# Fitting a helical minibinder to a Nocardia DUF397 protein

A valine sits near the end of a helix in the DUF397 domain-containing protein from Nocardia, a hydrophobic side chain with a lysine and an aspartate for neighbors. The surface around it is the target of a 94-residue minibinder.

Target sequence: MSTRFYKSSYSGANNSCVEVAHRSDGVLIQDSKYTGNRSSQPRIRVARSEWPSVLDLAVSRRSGRVGDLTVDVASDGSSILTGPSEAGDKVTLHYTPTEWDAFAKGVVDGEFDLR

Starting binder sequence: NKEEEREEEILREAREILEKAHKALYILRKLREKSGGKGPSPAFEFTKAFIMFLLGLLSSSKELRRVLRKKGLEEEMKEEIRSIKKKVKKIEAQ

Co-folded model of the target and the binder:
Amino acid sequence: MSTRFYKSSYSGANNSCVEVAHRSDGVLIQDSKYTGNRSSQPRIRVARSEWPSVLDLAVSRRSGRVGDLTVDVASDGSSILTGPSEAGDKVTLHYTPTEWDAFAKGVVDGEFDLR
Amino acid sequence: NKEEEREEEILREAREILEKAHKALYILRKLREKSGGKGPSPAFEFTKAFIMFLLGLLSSSKELRRVLRKKGLEEEMKEEIRSIKKKVKKIEAQ
């Protein structure tokens, strides 16, 4: 079974974005800007029980921490997410202000609610 | 120049109002979900009224309208306001 990633409807078809996939064992976050080997693409895993708090944090547009995930939002609206991969390795993902904004708007609409 | 700086300030303030409206929309949706459906809720009605108040600020500002027309953004703003109103109605209906 393949893991299916999707993005906010607020992201343009050709725009880079926050990508999310829902799995039974967690929620995966990755960056569409990644151009390397897809089998080694960096992904952050968030426990399903913690995902609602991540969504609340994204809507707030503030920096914060949920479990092992740290979200740092700069004054320009860009963000850096730091958290564990599925294997437990530290992963850092960088998003532009536009990418993070599109994600937060999608969260508001319920697009990233647990599935 | 001063005019351009003022215009950017006006647009920044409008964006902040829109962000507040989106945050309130998120709260409105969560309030509906917590109640399990329609029903009397002072918090829901207050949050809905707050959203409408914020949209009213955007719609009633002559200075904002002037800047939006100058920048070619007036229709985009109108559509965003309509979109938020549509989402409020959708949340009311469940």
């Amino acid at each position: 079974m393949s893991t299916r990633f999707y993005k906010s409807s607020y992201s343009g078809a050709n725009n880079s974005c926050v990508e999310v996939a829902h799995r039974s064992d967690g929620v995966l976050i990755q960056d569409s800007k990644y151009t390397g080997n897809r089998s080694s693409q960096p992904r952050i895993r968030v426990a399903r029980s913690e995902w609602p708090s991540v969504l609340d944090l994204a809507v707030s547009r503030r920096s914060g921490r949920v479990g092992d995930l740290t979200v740092d939002v700069a004054s320009d609206g860009s963000s850096i997410l730091t958290g564990p991969s599925e294997a437990g390795d530290k992963v850092t993902l960088h998003y532009t202000p536009t990418e993070w904004d599109a994600f937060a708007k999608g969260v508001v609409d319920g697009e990233f609610d647990l599935r | 120049n001063k005019e351009e700086e003022r215009e950017e300030e006006i647009l920044r303030e409008a964006r902040e109002i829109l962000e507040k409206a989106h945050k309130a929309l998120y709260i409105l949706r969560k309030l509906r979900e917590k109640s399990g459906g329609k029903g009397p809720s002072p918090a829901f009605e207050f949050t809905k009224a707050f959203i409408m108040f914020l949209l009213g600020l955007l719609s009633s500002s002559k200075e904002l309208r002037r800047v939006l027309r100058k920048k070619g953004l007036e229709e985009e703003m109108k559509e965003e306001i309509r979109s938020i109103k549509k989402k409020v109605k959708k949340i009311e209906a469940q």

All structures and binding changes here are computer predictions, not laboratory measurements.

That valine is the target's Val108. The site includes its helical stretch from Lys105 to Asp109, another from Pro52 to Ser60, and the loop residues Tyr10, Arg61, Gly110 and Asp113. The binder meets this surface with helices 1 and 4. Each design makes one edit to the template, meaning the best design so far, and is compared with it. Edits always refer to binder positions.

## The polar rim

The first design carries K30S, on helix 1, and is a poorer predicted binder than the start. Binder Lys30 only grazes target Asp113, yet with serine the model finds no reliable placement for the binder. Opposite charges attract without close packing, so the lysine may contribute more than its light contact suggests. It stays.

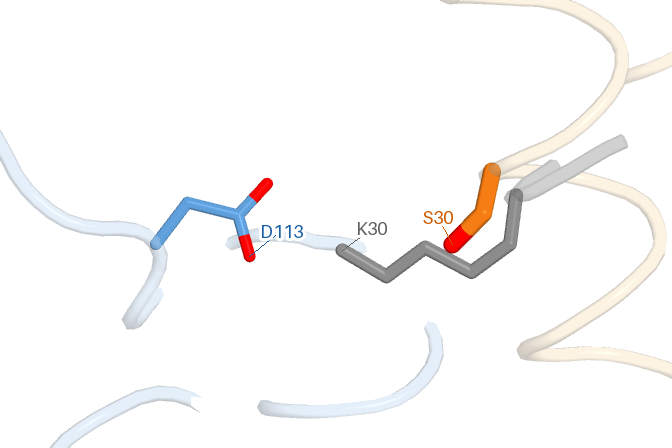
K30S is shown near target Asp113, with the old side chain gray, the new one orange and target residues blue. Each close-up shows one of several predicted models, with close polar atoms joined by dashes; the description keeps to bonds found in a majority of the models.

On helix 4, K87A is predicted to be harmful. Binder Lys87 hydrogen-bonds to target Tyr10 and forms a salt bridge, a close pairing of opposite charges, with target Asp109. Alanine's methyl group can do neither, which probably explains why the modelled complex becomes uncertain. The template keeps its lysine.

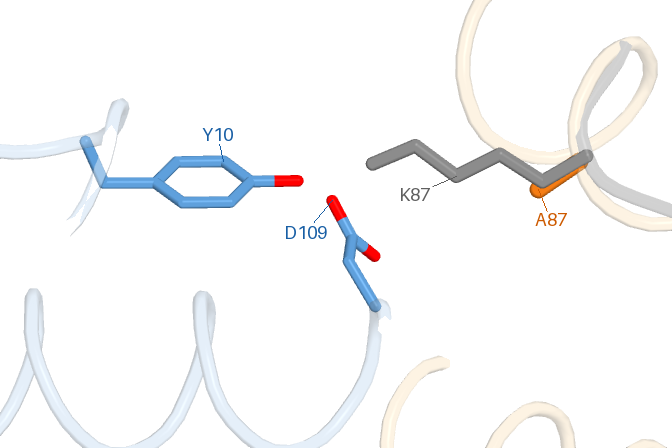
K87A is overlaid on the earlier design's pose, with target Tyr10 and Asp109.

Back on helix 1, E19Q is predicted to be harmless, performing about as well as the template. Glutamate and its neutral counterpart glutamine each just brush target Arg61, suggesting that the negative charge adds little here. With nothing gained, the edit is not carried forward.

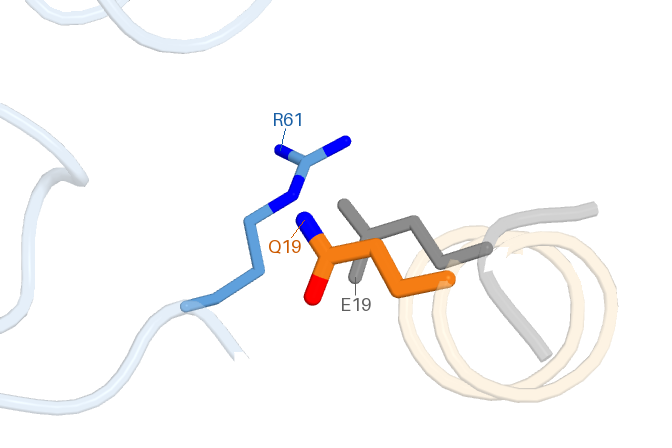
E19Q appears beside target Arg61.

## Helix 1 around target Val108

The L25K design underperforms in silico. Binder Leu25 rests against target Val108, a pairing that shelters hydrophobic surface from water. Lysine brings a charge that is costly to bury there, a plausible reason why no dependable binding arrangement emerges. Leu25 is retained.

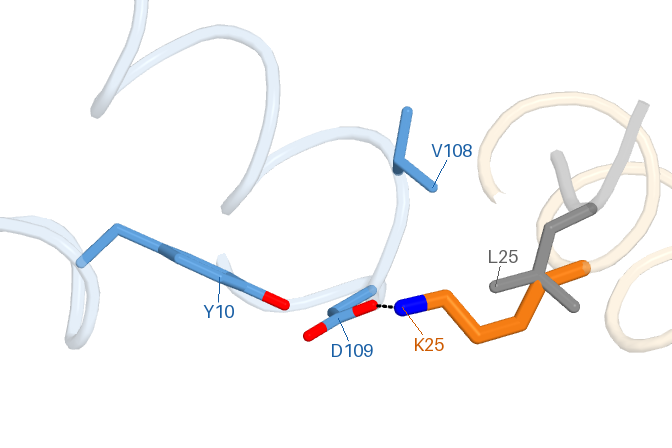
L25K is drawn with target Tyr10, Val108 and Asp109.

With L25A, the design is less likely to bind, by the model, and its placement is again unresolved. Alanine adds no charge but is probably too short to cover target Val108. Together, these edits suggest that the position needs both reach and hydrophobicity, and leucine remains.

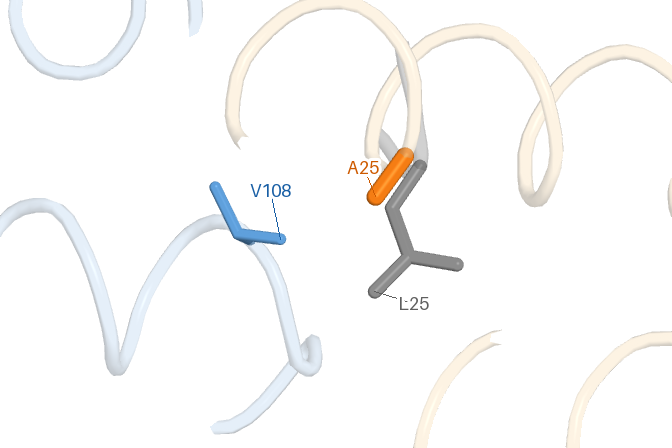
L25A is seen opposite target Val108.

One helical turn along, R29L gives a poorer predicted binder. Binder Arg29 hydrogen-bonds to the backbone of target Val107 and Val108 and pairs with the charge of target Asp113. Helix ends often expose carbonyl oxygens that suit arginine's donor groups. Leucine's side chain has no donors or charge, and the model cannot settle on a complex. The start is still the template.

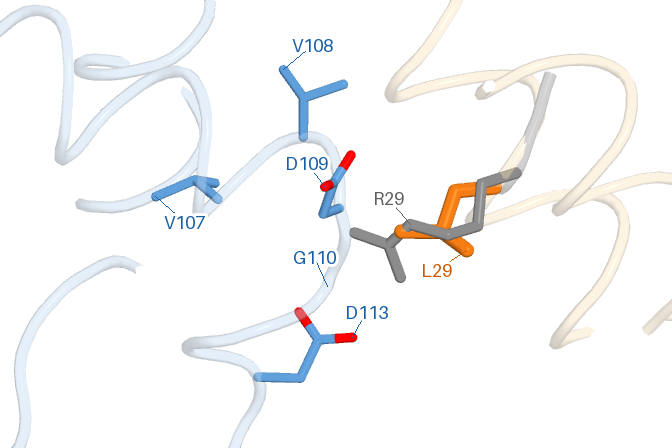
R29L is shown with target Val107, Val108, Asp109, Gly110 and Asp113.

The H22Y design outperforms the template in silico by a wide margin. Binder His22 scarcely reaches target Val108, whereas tyrosine lies against both Val108 and Lys105 of the target. The larger ring likely fills space that histidine leaves open, and even a lysine offers hydrocarbon to pack against along its stem. This design becomes the template.

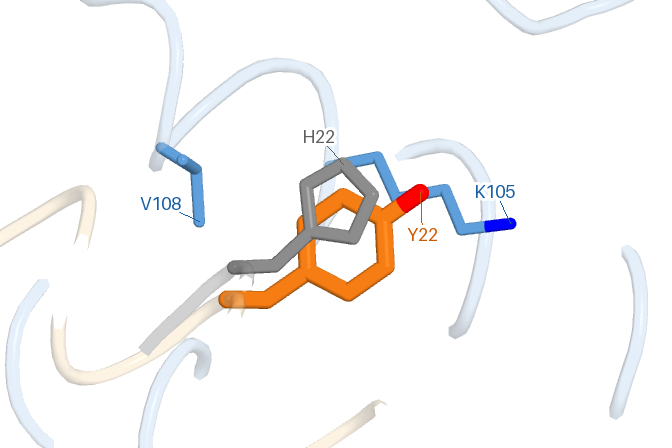
H22Y appears with target Lys105 and Val108.

## Contacts with the target's loops

On helix 4, K87R is predicted to be harmful. Arginine preserves lysine's hydrogen bond to target Tyr10 and salt bridge to target Asp109, and adds packing against them. Elsewhere, binder Lys23 gains a hydrogen bond to target Ser60, while binder Tyr26 loses packing against target Asp56. The bulkier group may shift the binder, but these contacts do not clearly explain the result. Lys87 stays.

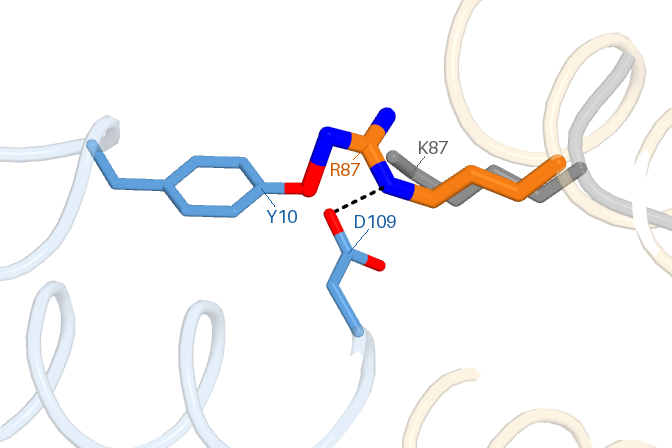
K87R is drawn beside target Tyr10 and Asp109.

The reverse exchange on helix 1, R29K, underperforms in silico. Lysine still hydrogen-bonds to the backbone of target Val108 but loses arginine's links to target Val107 and Asp113, and binder Tyr26 comes away from Val107. Binder Glu33 no longer crowds the like-charged Asp113, apparently too little compensation. Arginine is kept, and its broad, branched tip seems to matter beyond its charge.

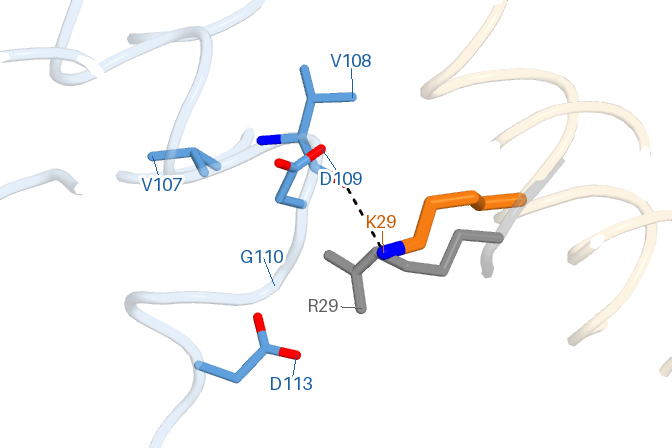
R29K is shown against target Val107 through Gly110, along with Asp113.

Earlier in helix 1, E19N yields a better predicted binder. In the current template, binder Glu19 presses against target Arg61, and asparagine does the same, so the contacts leave the gain unexplained. The shorter side chain may fit more comfortably, though glutamine's neutral result comes from a different template and is an imperfect comparison. Asn19 joins Tyr22 in the template.

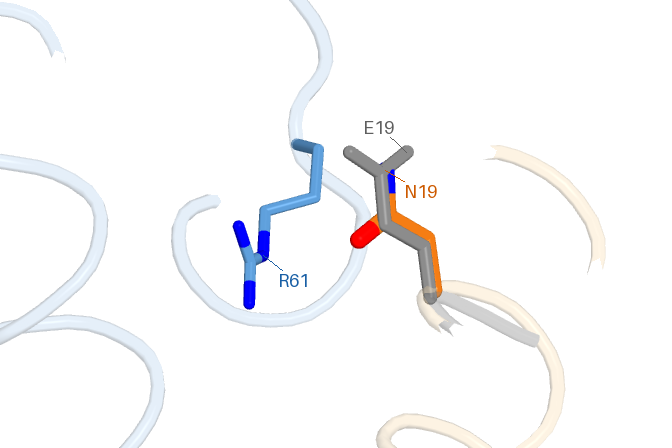
E19N appears next to target Arg61.

## Across the target's helices

Y22E makes the design less likely to bind, by the model. Glutamate forms salt bridges with target Arg61 and Lys105, but gives up the ring's packing against target Lys105 and Val108 and approaches the negative target Asp101. Binder Glu80 also loses its own bridge to Lys105. The new charge pairs seem unable to repay these costs, so Tyr22 remains.

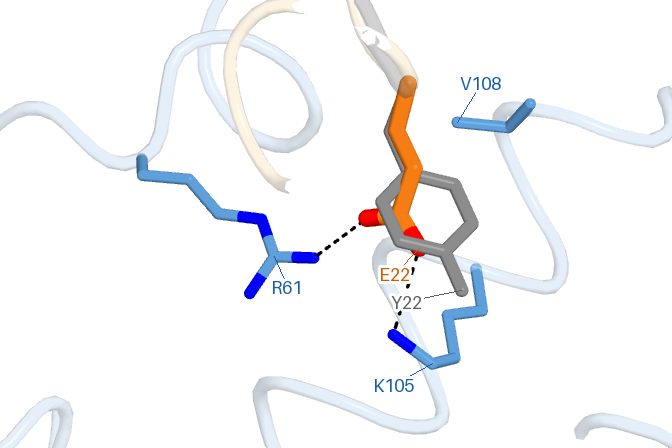
Y22E is drawn among target Arg61, Lys105 and Val108.

A turn further along helix 1, Y26G is predicted to be very harmful. Binder Tyr26 spans the site, nestling against target Asp56, Val59, Val107 and Val108 and hydrogen-bonding to Asp56. Glycine removes the whole side chain and also tends to destabilize helices. Either effect could explain the lack of a convincing modelled complex, and the edit is dropped.

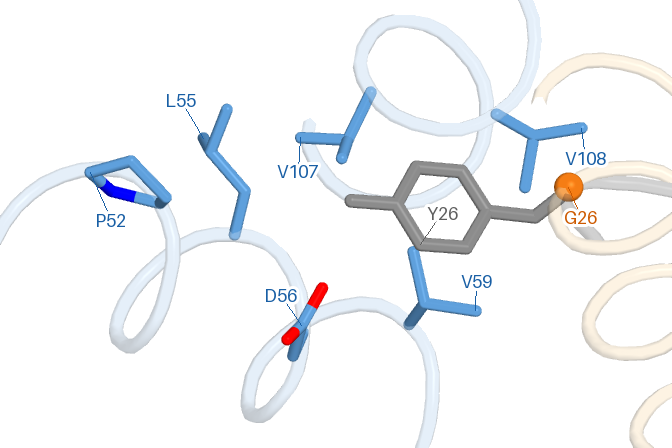
Y26G is overlaid on the earlier design's pose, with target Pro52, Leu55, Asp56, Val59, Val107 and Val108.

At the same position, Y26R produces a far poorer predicted binder. Arginine is large and could in principle pair with target Asp56, but the model gives it no trustworthy fit. A flexible, charged chain is probably a bad substitute for an aromatic ring among valines. The template keeps Tyr26.

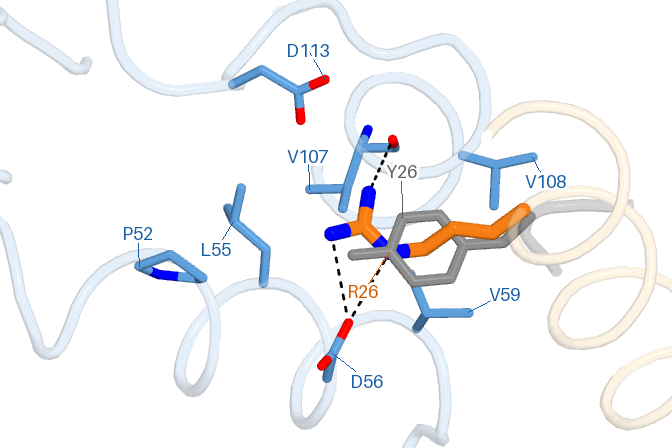
Y26R is shown with target Pro52, Leu55, Asp56, Val59, Val107, Val108 and Asp113.

## Facing target Asp109 and Lys105

The K87H design underperforms badly in silico. From helix 4, histidine hydrogen-bonds to target Tyr10 and Asp109, but lysine's salt bridge and packing with Asp109 are gone. Histidine is shorter and mostly uncharged at neutral pH, so hydrogen bonding alone appears insufficient here. Lys87 is retained.

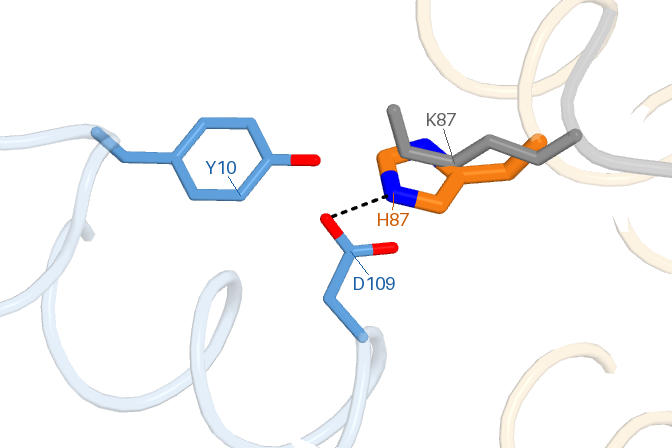
K87H appears with target Tyr10 and Asp109.

On helix 1, Y22R leaves the design much less likely to bind, by the model. Arginine still leans on target Lys105 but loses target Val108, and puts positive charge near the target's positive Arg61 and Lys105. The bridge from binder Glu80 to Lys105 disappears too. Neither charge tried matches tyrosine, which suggests that its neutral packing is what counts, and it stays.

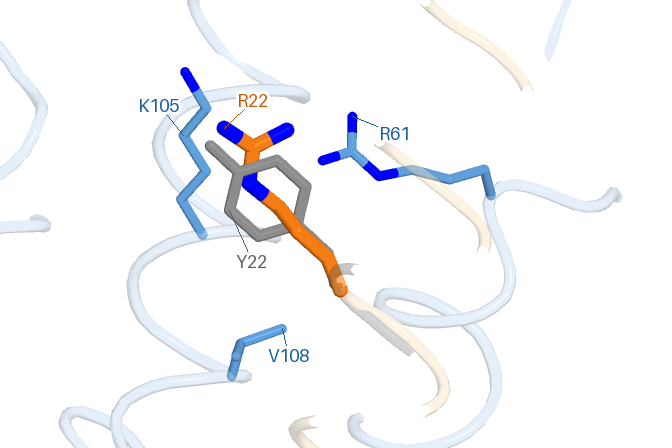
Y22R is seen with target Arg61, Lys105 and Val108.

E80W, on helix 4, is predicted to be strongly harmful. Binder Glu80 forms a salt bridge with target Lys105, and with tryptophan the binder's position becomes doubtful. The lost charge, the added bulk or both may be responsible. The template is unchanged.

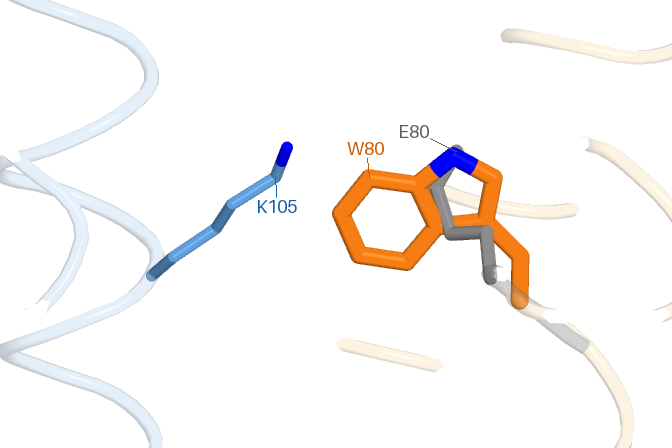
E80W is drawn near target Lys105.

## The flanks of the site

With K23F, on helix 1, the design is more likely to bind, by the model. In the template, binder Lys23 lies against target Val59, while phenylalanine covers both Val59 and the adjacent Ser60. A broad nonpolar ring plausibly suits this uncharged patch better than a flexible, charged chain. Phe23 is carried into the template.

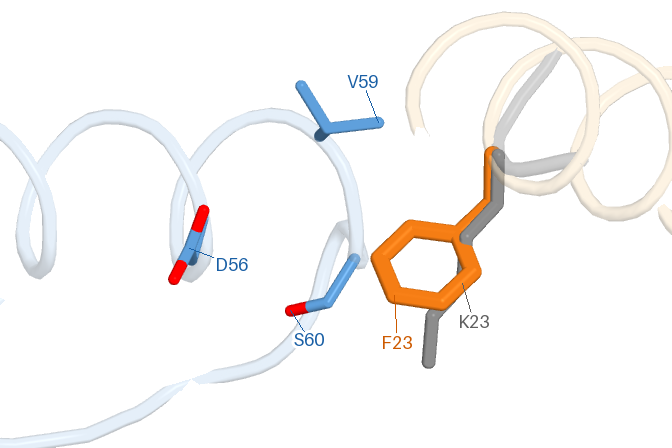
K23F is shown with target Asp56, Val59 and Ser60.

Over on helix 4, E80Y gives a much poorer predicted binder. Tyrosine only skims target Lys105, where glutamate makes a salt bridge. Binder Arg15 is no longer close to that lysine's like charge, but this does not rescue the design. Tyrosine and tryptophan both remove charge and add bulk, so those causes remain entangled. Glu80 stays.

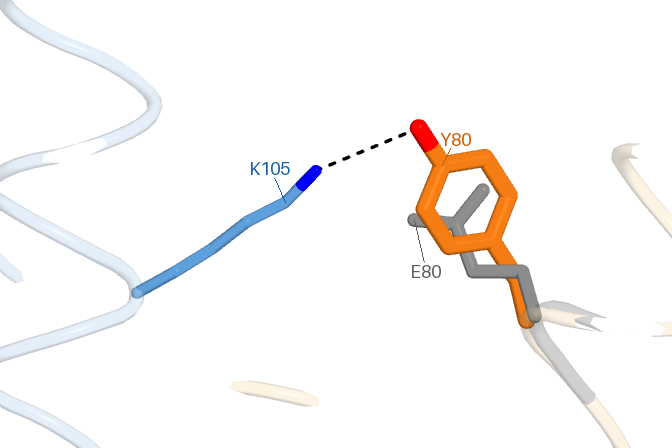
E80Y appears beside target Lys105.

On the same helix, K87E underperforms severely in silico. The lysine that engages target Tyr10 and Asp109 gives way to an acid that would likely repel the aspartate, and no credible bound arrangement results. The edit is discarded.

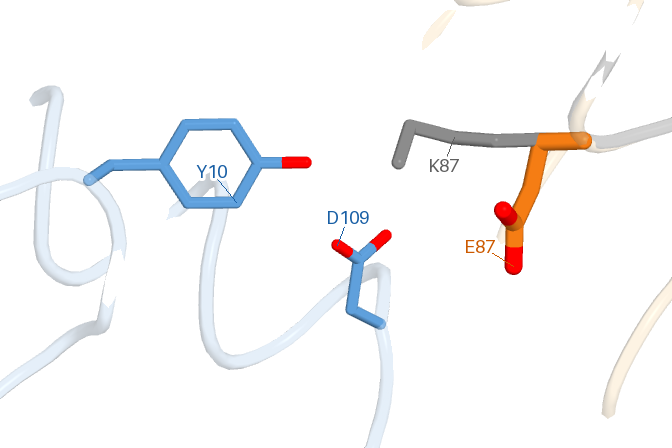
K87E is overlaid on the earlier design's pose, with target Tyr10 and Asp109.

## The whole interface

The best design overall combines E19N, H22Y and K23F. It is a far better predicted binder than the start, and its interface is modelled with confidence.

Final binder sequence: NKEEEREEEILREAREILNKAYFALYILRKLREKSGGKGPSPAFEFTKAFIMFLLGLLSSSKELRRVLRKKGLEEEMKEEIRSIKKKVKKIEAQ

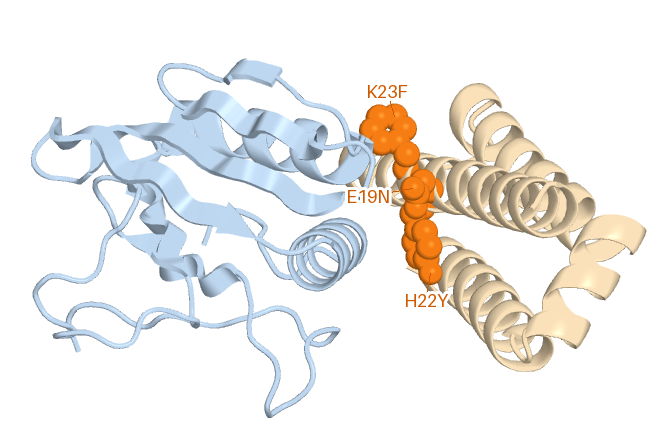
The final complex has the target in pale blue, the binder in pale orange and the side chains that differ from the start as orange spheres.

The predictions favor an aromatic and hydrophobic face on binder helix 1. Tyr22 covers target Lys105 and Val108, Phe23 covers target Val59 and Ser60, and Leu25 meets target Val108. Tyr26 lies among the target's valines while hydrogen-bonding to its Asp56.

Around that face, they favor particular polar side chains on the binder: Arg29 for the target's helix-end backbone and Asp113, Lys30 for the same aspartate, and the short, neutral Asn19 beside target Arg61. On helix 4, the preferred partners are Glu80 for target Lys105 and Lys87 for target Tyr10 and Asp109.

They disfavor charges at binder positions 22, 25 and 26, small residues at 25 and 26, aromatic rings at 80, and loss of the positive charge at 29, 30 or 87. Even exchanging lysine and arginine at 29 or 87 is predicted to be harmful, so this target appears to want the shape of each side chain matched as well as its charge.